# Designing a minibinder for UPF0213 protein FHW74_001338

How does a helical binder settle onto a surface that mixes hydrocarbon side chains, polar side chains and exposed backbone? This site on UPF0213 protein FHW74_001338, from Gammaproteobacteria, spreads all three over helices, strands and loops. Covering its nonpolar parts releases water, but any polar group buried along the way needs a new hydrogen-bond partner.

Target sequence: MNCWFLYLIRTADNRLYTGVTTDTARRLLQHQTGKGARALRGKGALTLVFAQQVGERSQALRIEYRIKQLPKREKERLVAGEIALADLFPDLPAPAIRND

Starting design, a 93-residue minibinder: MSEAERRIAELEAELRELQRIMPMLARAPNRRRAYEAFRRQIEGKADPRELRKLERAYRRGNERRTRRLWTLLGAKRQSAIVAELEALRAELR

The two are predicted to dock like this:
Amino acid sequence: MNCWFLYLIRTADNRLYTGVTTDTARRLLQHQTGKGARALRGKGALTLVFAQQVGERSQALRIEYRIKQLPKREKERLVAGEIALADLFPDLPAPAIRND
Amino acid sequence: MSEAERRIAELEAELRELQRIMPMLARAPNRRRAYEAFRRQIEGKADPRELRKLERAYRRGNERRTRRLWTLLGAKRQSAIVAELEALRAELR
């Protein structure tokens, strides 16, 4: 069972890239080393600025499509925590709470 | 300000500092100062074995391996920061 994340990456020129993956650290490394999305090649340093578990692959792809349609200002509100994915997709499960 | 809000602010500041440092390391000018700033950001946070590998590569002047290692460690730390941020924000909602 694979758990999928929606993530946002900020480029050095302050753009936001939307993607989904099962492993955000591995995906960020792929992008940073030129082995990821063509849109991110040659964009300088990349910073992961948002990541949230969103469930199975089909749900993740649906969410990715809708988040990509948001204006940058709305994506920035998501990054800042001013809105949540649950505000946009009420059926999303809450993030897991660890008992430590 | 709650404990969760203070922690969020700390994590946001840490992420901003990484955003400032990692382009400097990528460009290579002033590499020593940027390297030391990066080390301060991840010390106590990263796997000590990985940190030792990074330090060895840096001291030996192995630029390719050093770049690969700090890129990996930076990616791991950023992923951990954003995961904790979302968990804390969910608690406040």
């Amino acid at each position: 069972m694979n758990c999928w994340f929606l993530y946002l990456i900020r480029t050095a020129d302050n753009r936001l890239y939307t993607g989904v993956t099962t492993d955000t650290a591995r995906r960020l490394l792929q992008h940073q080393t030129g082995k990821g999305a063509r849109a991110l090649r040659g964009k300088g340093a990349l910073t992961l600025v948002f990541a949230q578990q969103v469930g199975e692959r089909s749900q993740a792809l649906r969410i990715e499509y809708r988040i990509k349609q948001l204006p940058k200002r709305e994506k920035e509100r998501l990054v800042a925590g001013e809105i949540a994915l649950a505000d946009l997709f009420p059926d999303l499960p809450a993030p897991a709470i660890r008992n430590d | 300000m709650s404990e969760a809000e203070r922690r969020i602010a700390e994590l946001e500041a840490e992420l901003r500092e990484l955003q400032r440092i990692m382009p400097m390391l990528a460009r290579a000018p002033n590499r020593r100062r940027a390297y030391e700033a990066f080390r301060r950001q991840i010390e106590g946070k990263a796997d000590p074995r990985e940190l030792r590998k990074l330090e060895r590569a840096y001291r030996r002047g192995n630029e390719r391996r050093t770049r690969r290692l700090w890129t990996l460690l930076g990616a791991k730390r950023q992923s951990a920061i954003v995961a904790e941020l979302e968990a804390l924000r969910a608690e406040l909602r």

All structures and effects on binding here are a model's presumably reasonable guesses, not measurements. Each step modifies the current lead, initially the starting design, and is compared with it.

## 1. R89W

Put simply, R89W is predicted to make this binder stick to the target far less tightly. Binder Arg89, late in helix 4, rests against Gly81 in a target loop. With tryptophan there, the binder has no reliable placement. A rigid indole may be unable to follow the loop as arginine's flexible chain can.

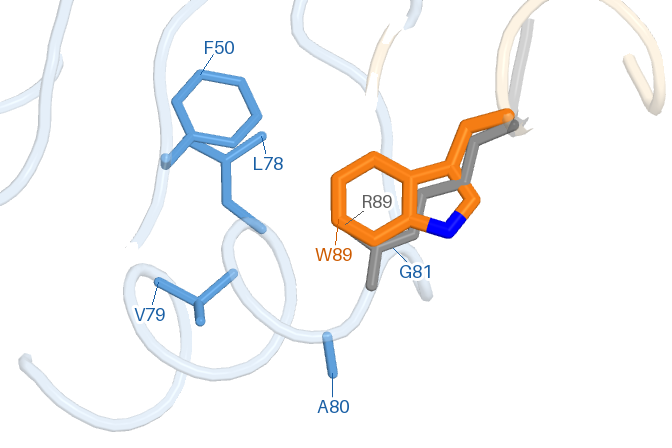
R89W laid onto the lead's pose, with the old side chain gray, the new one orange, and target Phe50 and Leu78 to Gly81 blue. In every panel, a dashed line is a polar contact in that particular model; the text counts only contacts that most of the models share.

## 2. R89M

Against the target, the R89M variant is expected to perform far worse than the current lead. Methionine is flexible and could in principle cover target Gly81, yet the modelled complex is uncertain. Both replacements remove arginine's charged, hydrogen-bonding tip, which suggests a better explanation than rigidity alone.

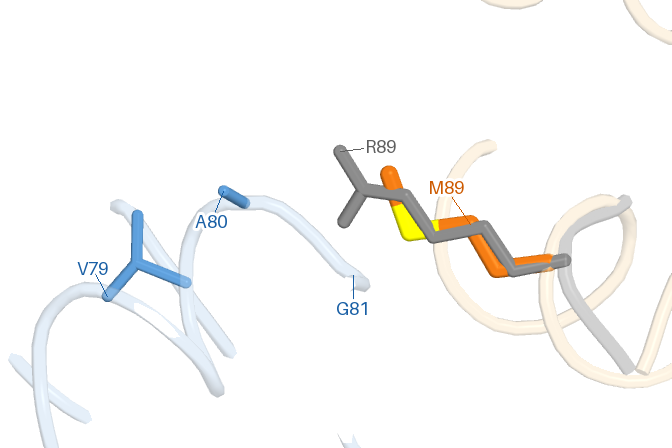
R89M laid onto the lead's pose, beside target Val79, Ala80 and Gly81.

## 3. M22S+Q78L+E86F

The binder bearing M22S+Q78L+E86F is predicted to stick worse than the current lead. In the lead, binder Met22 grazes target Gln32 and Ala45, Gln78 meets target Thr47 and hydrogen-bonds to the Leu48 backbone, and Glu86 lies against target Gln52. Leucine's side chain cannot make that hydrogen bond, but with three substitutions and an unsettled complex, the cause stays open.

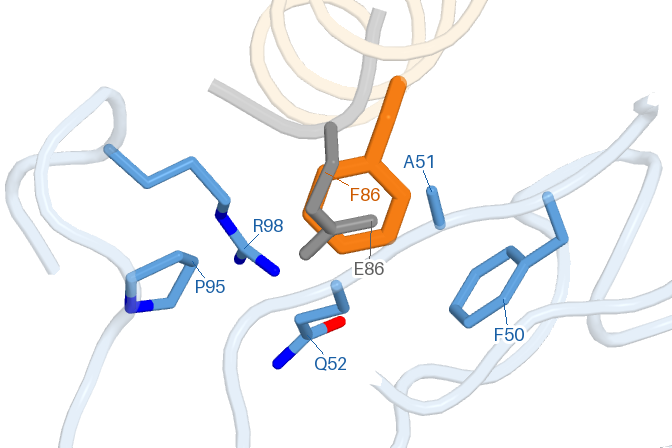
E86F with target Phe50, Ala51, Gln52, Pro95 and Arg98.

## 4. R93Q

R93Q loosens the binder's predicted hold on the target. Arg93, the binder's last residue, sits just beyond helix 4 and touches target Ala84. Glutamine stays polar but is shorter and neutral, and its contacts cannot be assigned. Lost reach or charge may be responsible.

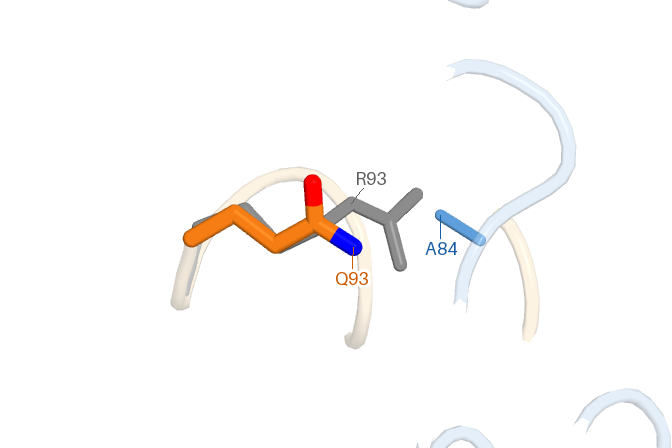
R93Q superposed on the lead's pose, beside target Ala84.

## 5. T71G+V82Y+E86T

The T71G+V82Y+E86T variant is computed to perform worse than the current lead. Along binder helix 4, Thr71 contacts target Leu29 and Gln32, Val82 nestles against target Leu48 through Ala51, and Glu86 meets target Gln52. No dependable arrangement emerges for the variant. Tyrosine could crowd the strand and glycine could loosen the helix, though neither is tested alone.

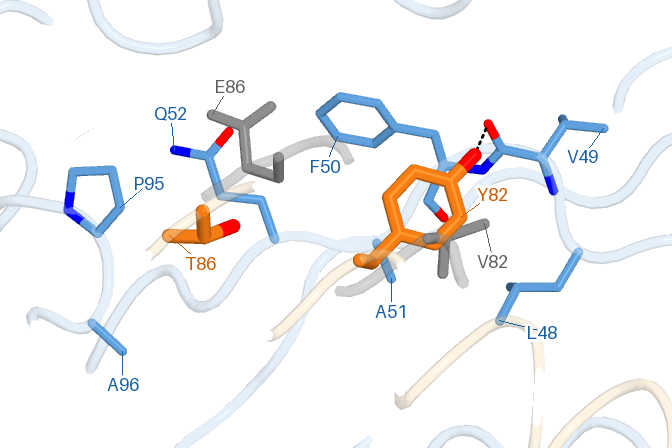
V82Y+E86T with target Leu48 through Gln52, Pro95 and Ala96.

## 6. R93W

The binder bearing R93W is expected to stick worse than the current lead. Tryptophan offers target Ala84 more nonpolar surface than arginine does, but the model establishes no replacement contact. A lone methyl group on a loop may give a large ring little shelter.

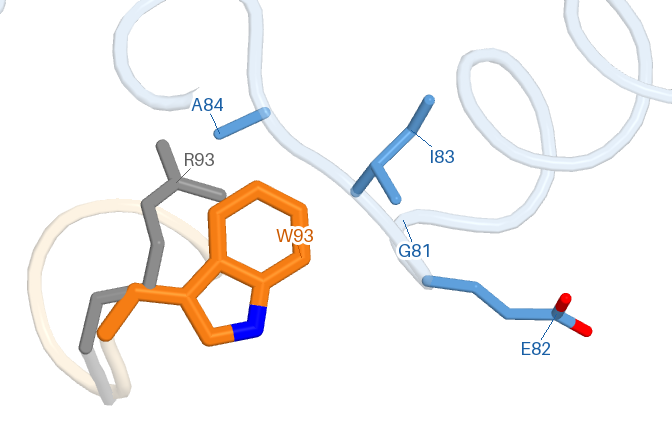
R93W laid onto the lead's pose, near target Gly81, Glu82, Ile83 and Ala84.

## 7. R93M

Put simply, R93M makes the modelled binder stick less tightly. Methionine keeps a long, flexible chain, but whether it still reaches target Ala84 is unclear. Amide, aromatic and thioether replacements all trail arginine, pointing to the positive tip that each lacks.

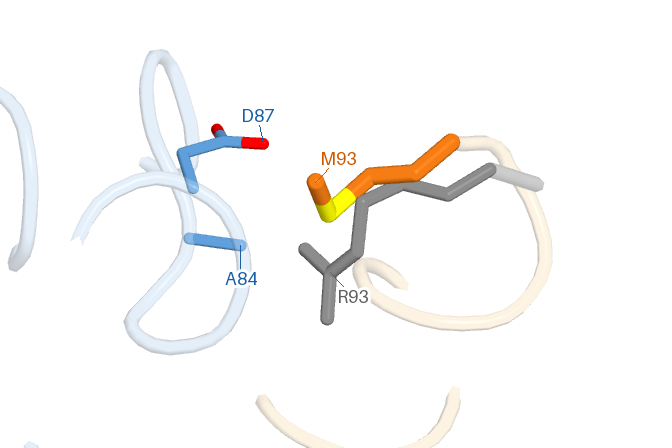
R93M superposed on the lead's pose, near target Ala84 and Asp87.

## 8. Q19Y+L69Y+E86R

Against the target, Q19Y+L69Y+E86R is predicted to perform worse than the current lead. Binder Gln19, in helix 1, leans on target Thr47, while binder Leu69, in helix 4, has no lasting partner. The variant adds two rings and reverses the charge facing target Gln52. Its position is unresolved, and the effects of bulk and charge cannot be separated.

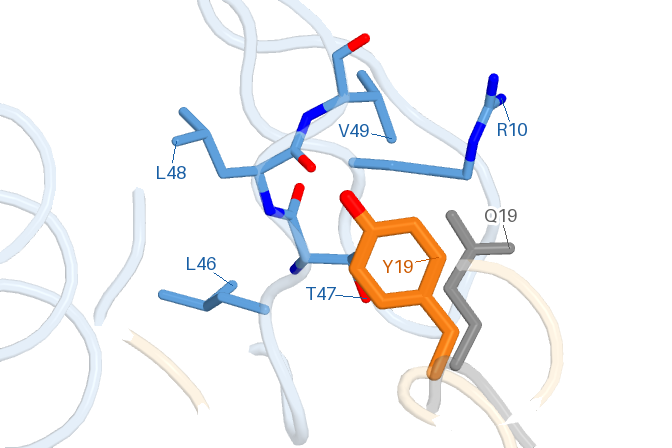
Q19Y laid onto the lead's pose, with target Arg10 and Leu46 through Val49.

## 9. S79F

The binder bearing S79F is computed to stick worse than the current lead. Ser79, in binder helix 4, hydrogen-bonds to target Thr24 and sits against Ala25. Phenylalanine removes the hydroxyl and adds a ring where the chains approach closely. Either change could explain why the variant finds no clear seat.

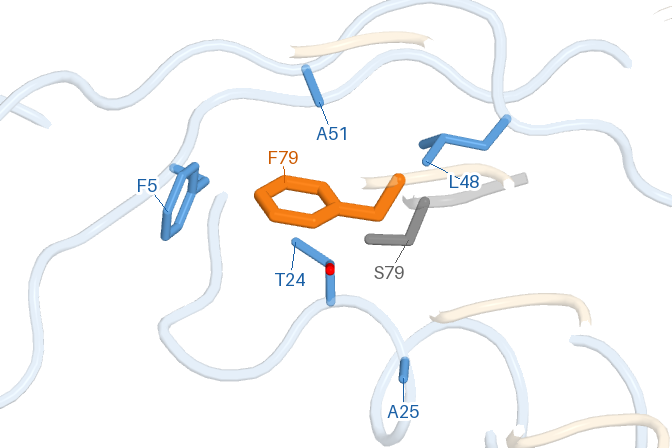
S79F among target Phe5, Thr24, Ala25, Leu48 and Ala51.

## 10. Q19N+T71L+Q78Y

Together, Q19N+T71L+Q78Y are predicted to make the binder stick less tightly. Asparagine shortens the side chain beside target Thr47, leucine removes a hydroxyl near target Gln32, and tyrosine replaces the amide bonded to the target's Leu48 backbone. The new contacts are uncertain. As in step 3, losing binder Gln78 is a plausible but unisolated cause.

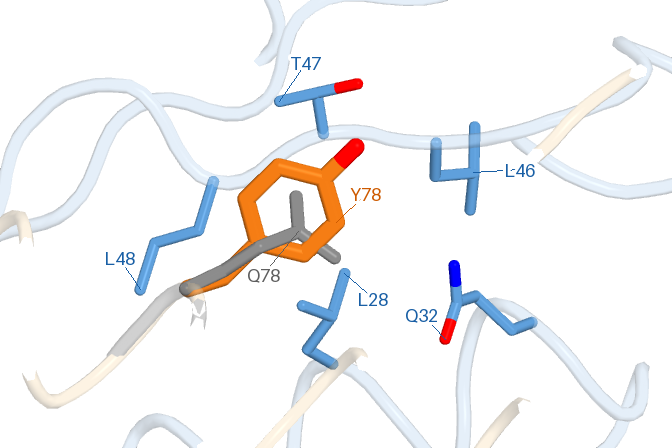
Q78Y laid onto the lead's pose, with target Leu28, Gln32 and Leu46 through Leu48.

## 11. R67G

The R67G variant is expected to perform worse than the current lead. Binder Arg67 has no persistent target contact and the variant cannot be placed reliably, so contacts do not explain the result. Glycine may destabilize helix 4, which carries most of the interface.

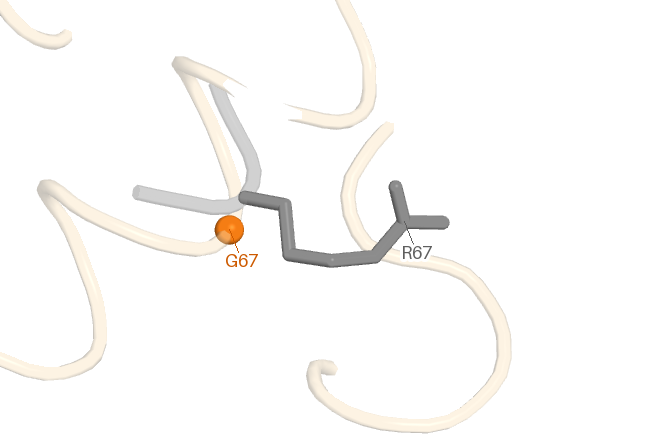
R67G, with no target residue close enough to draw.

## 12. E86S+R89N+R93Y

The binder bearing E86S+R89N+R93Y is predicted to stick worse than the current lead. The original side chains meet target Gln52, Gly81 and Ala84, respectively. All three become neutral, two become shorter, and the docking becomes doubtful. Polarity alone may be insufficient at this end of the binder.

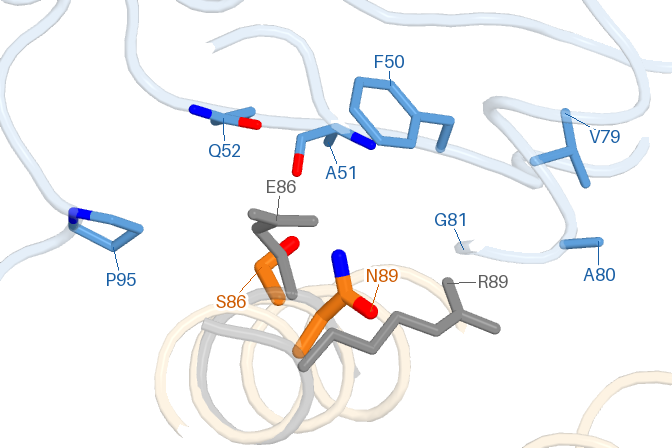
E86S+R89N superposed on the lead's pose, near target Phe50 through Gln52 and Val79 through Gly81.

## 13. E86D

Put simply, E86D is computed to make this binder stick far less tightly. Aspartate keeps the charge of binder Glu86 but is one methylene shorter, and no trustworthy complex results. Reaching target Gln52 may require the longer chain, and aspartate is also less suited to a helix. The starting design remains the current lead.

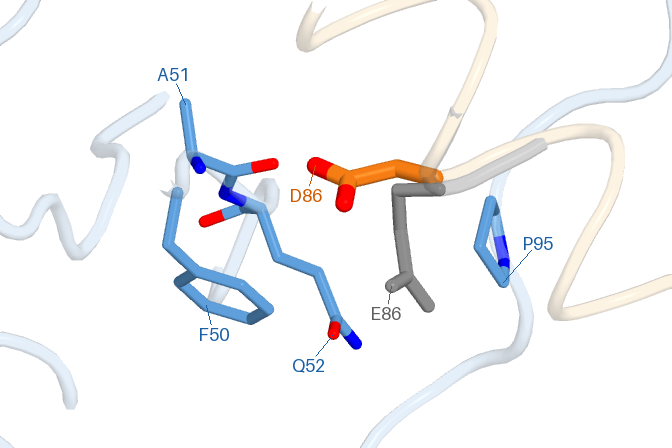
E86D laid onto the lead's pose, with target Phe50, Ala51, Gln52 and Pro95.

## 14. A26E

Against the target, the A26E variant is predicted to perform far better than the current lead. Neither alanine nor glutamate at this position in binder helix 1 holds a consistent target contact, so contacts offer no explanation. One possibility is that the carboxylate steadies the binder by offsetting its own nearby arginines. A26E is carried forward.

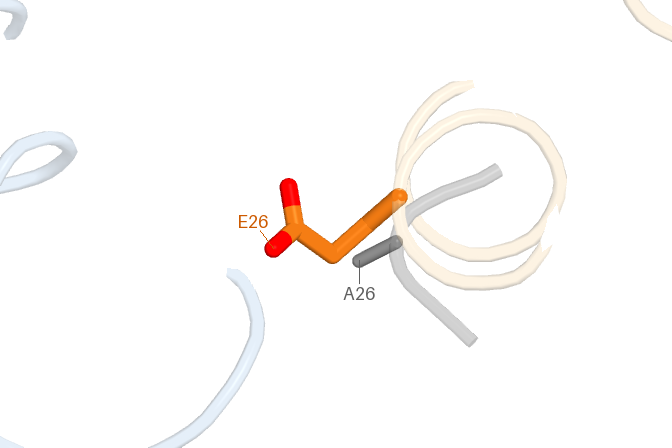
A26E, with no target residue near enough to show.

## 15. Q41I+T71K+A83D

The binder bearing Q41I+T71K+A83D is expected to stick better than the current lead. Where binder Thr71 lay against target Leu29 and Gln32, Lys71 hydrogen-bonds to the Gln32 backbone, a role suited to its long chain and terminal amine. Binder Asp83 brushes target Phe5 and Ala51, whereas alanine had no regular partner. Position 41, in binder helix 2, makes no sustained contact before or after.

The new hydrogen bond may help, but this step cannot apportion credit. All three substitutions join A26E in the current lead.

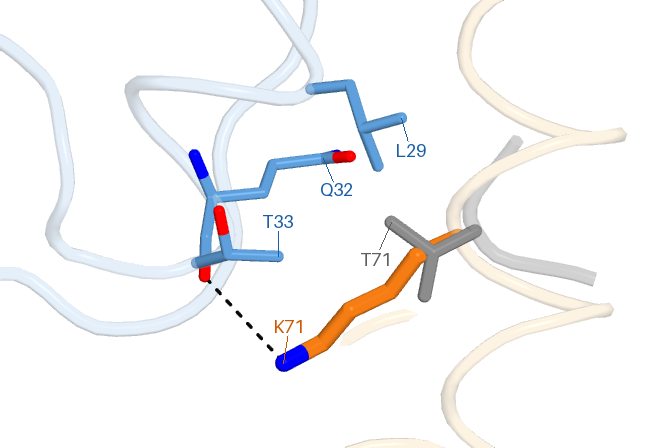
T71K with target Leu29, Gln32 and Thr33.

## 16. D83A

D83A is predicted to make the binder stick less tightly. Restoring alanine in helix 4 removes the light contact with target Phe5 and Ala51. This isolates binder Asp83 as a contributor, although so faint a contact may not be the whole reason, and charge could also matter. Asp83 stays.

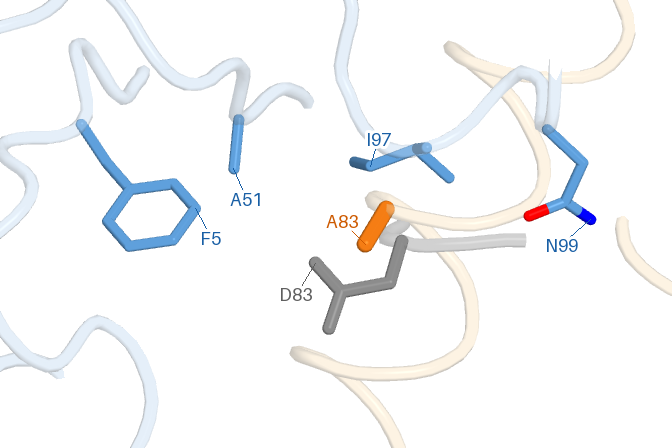
D83A with target Phe5, Ala51, Ile97 and Asn99.

## The best design

The best of the series carries A26E+Q41I+T71K+A83D. It is predicted to bind far better than the starting design, and its interface is modelled with confidence.

Final sequence: MSEAERRIAELEAELRELQRIMPMLERAPNRRRAYEAFRRIIEGKADPRELRKLERAYRRGNERRTRRLWKLLGAKRQSAIVDELEALRAELR

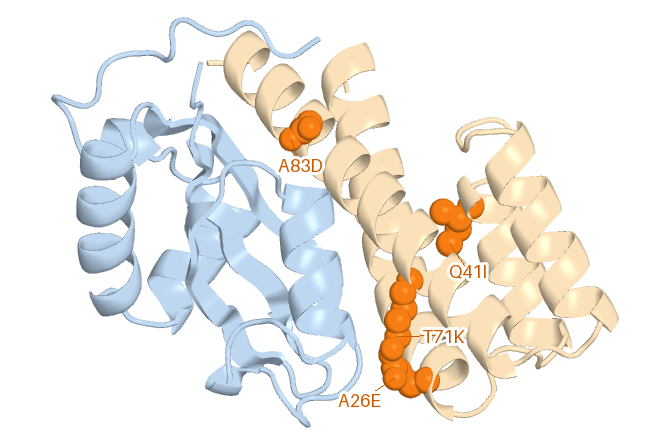
The whole final complex, with the target pale blue, the binder pale orange and the side chains that differ from the start as orange spheres.

## What this target wants from a binder

The predictions favor one long helix laid across the site. At its center, compact binder residues fit closely: Ala75 against target Ala25 and Leu28, and Val82 against target Leu48 through Ala51. Binder Leu72 covers target Leu29, while helix 1 adds Leu15 against target Thr47 and Val49, and Pro23 against target Ala45.

Around these, the favored design places hydrogen-bonding side chains. Binder Lys71, Gln78 and Arg89 reach the backbone of target Gln32, Leu48 and Val79, respectively, and binder Ser79 pairs with target Thr24. Single substitutions support a small hydroxyl residue at binder position 79, aspartate at 83, glutamate's full length at 86, and arginine at 89 and 93. The case for Lys71, Gln78 and Val82 rests on modelled contacts and combined substitutions. Outside the interface, the predictions prefer glutamate to alanine at 26 and arginine to glycine at 67.

The predictions argue against neutralizing Arg89 or Arg93, shortening Glu86, putting glycine into helix 4, or trading the binder's polar contacts for aromatic bulk.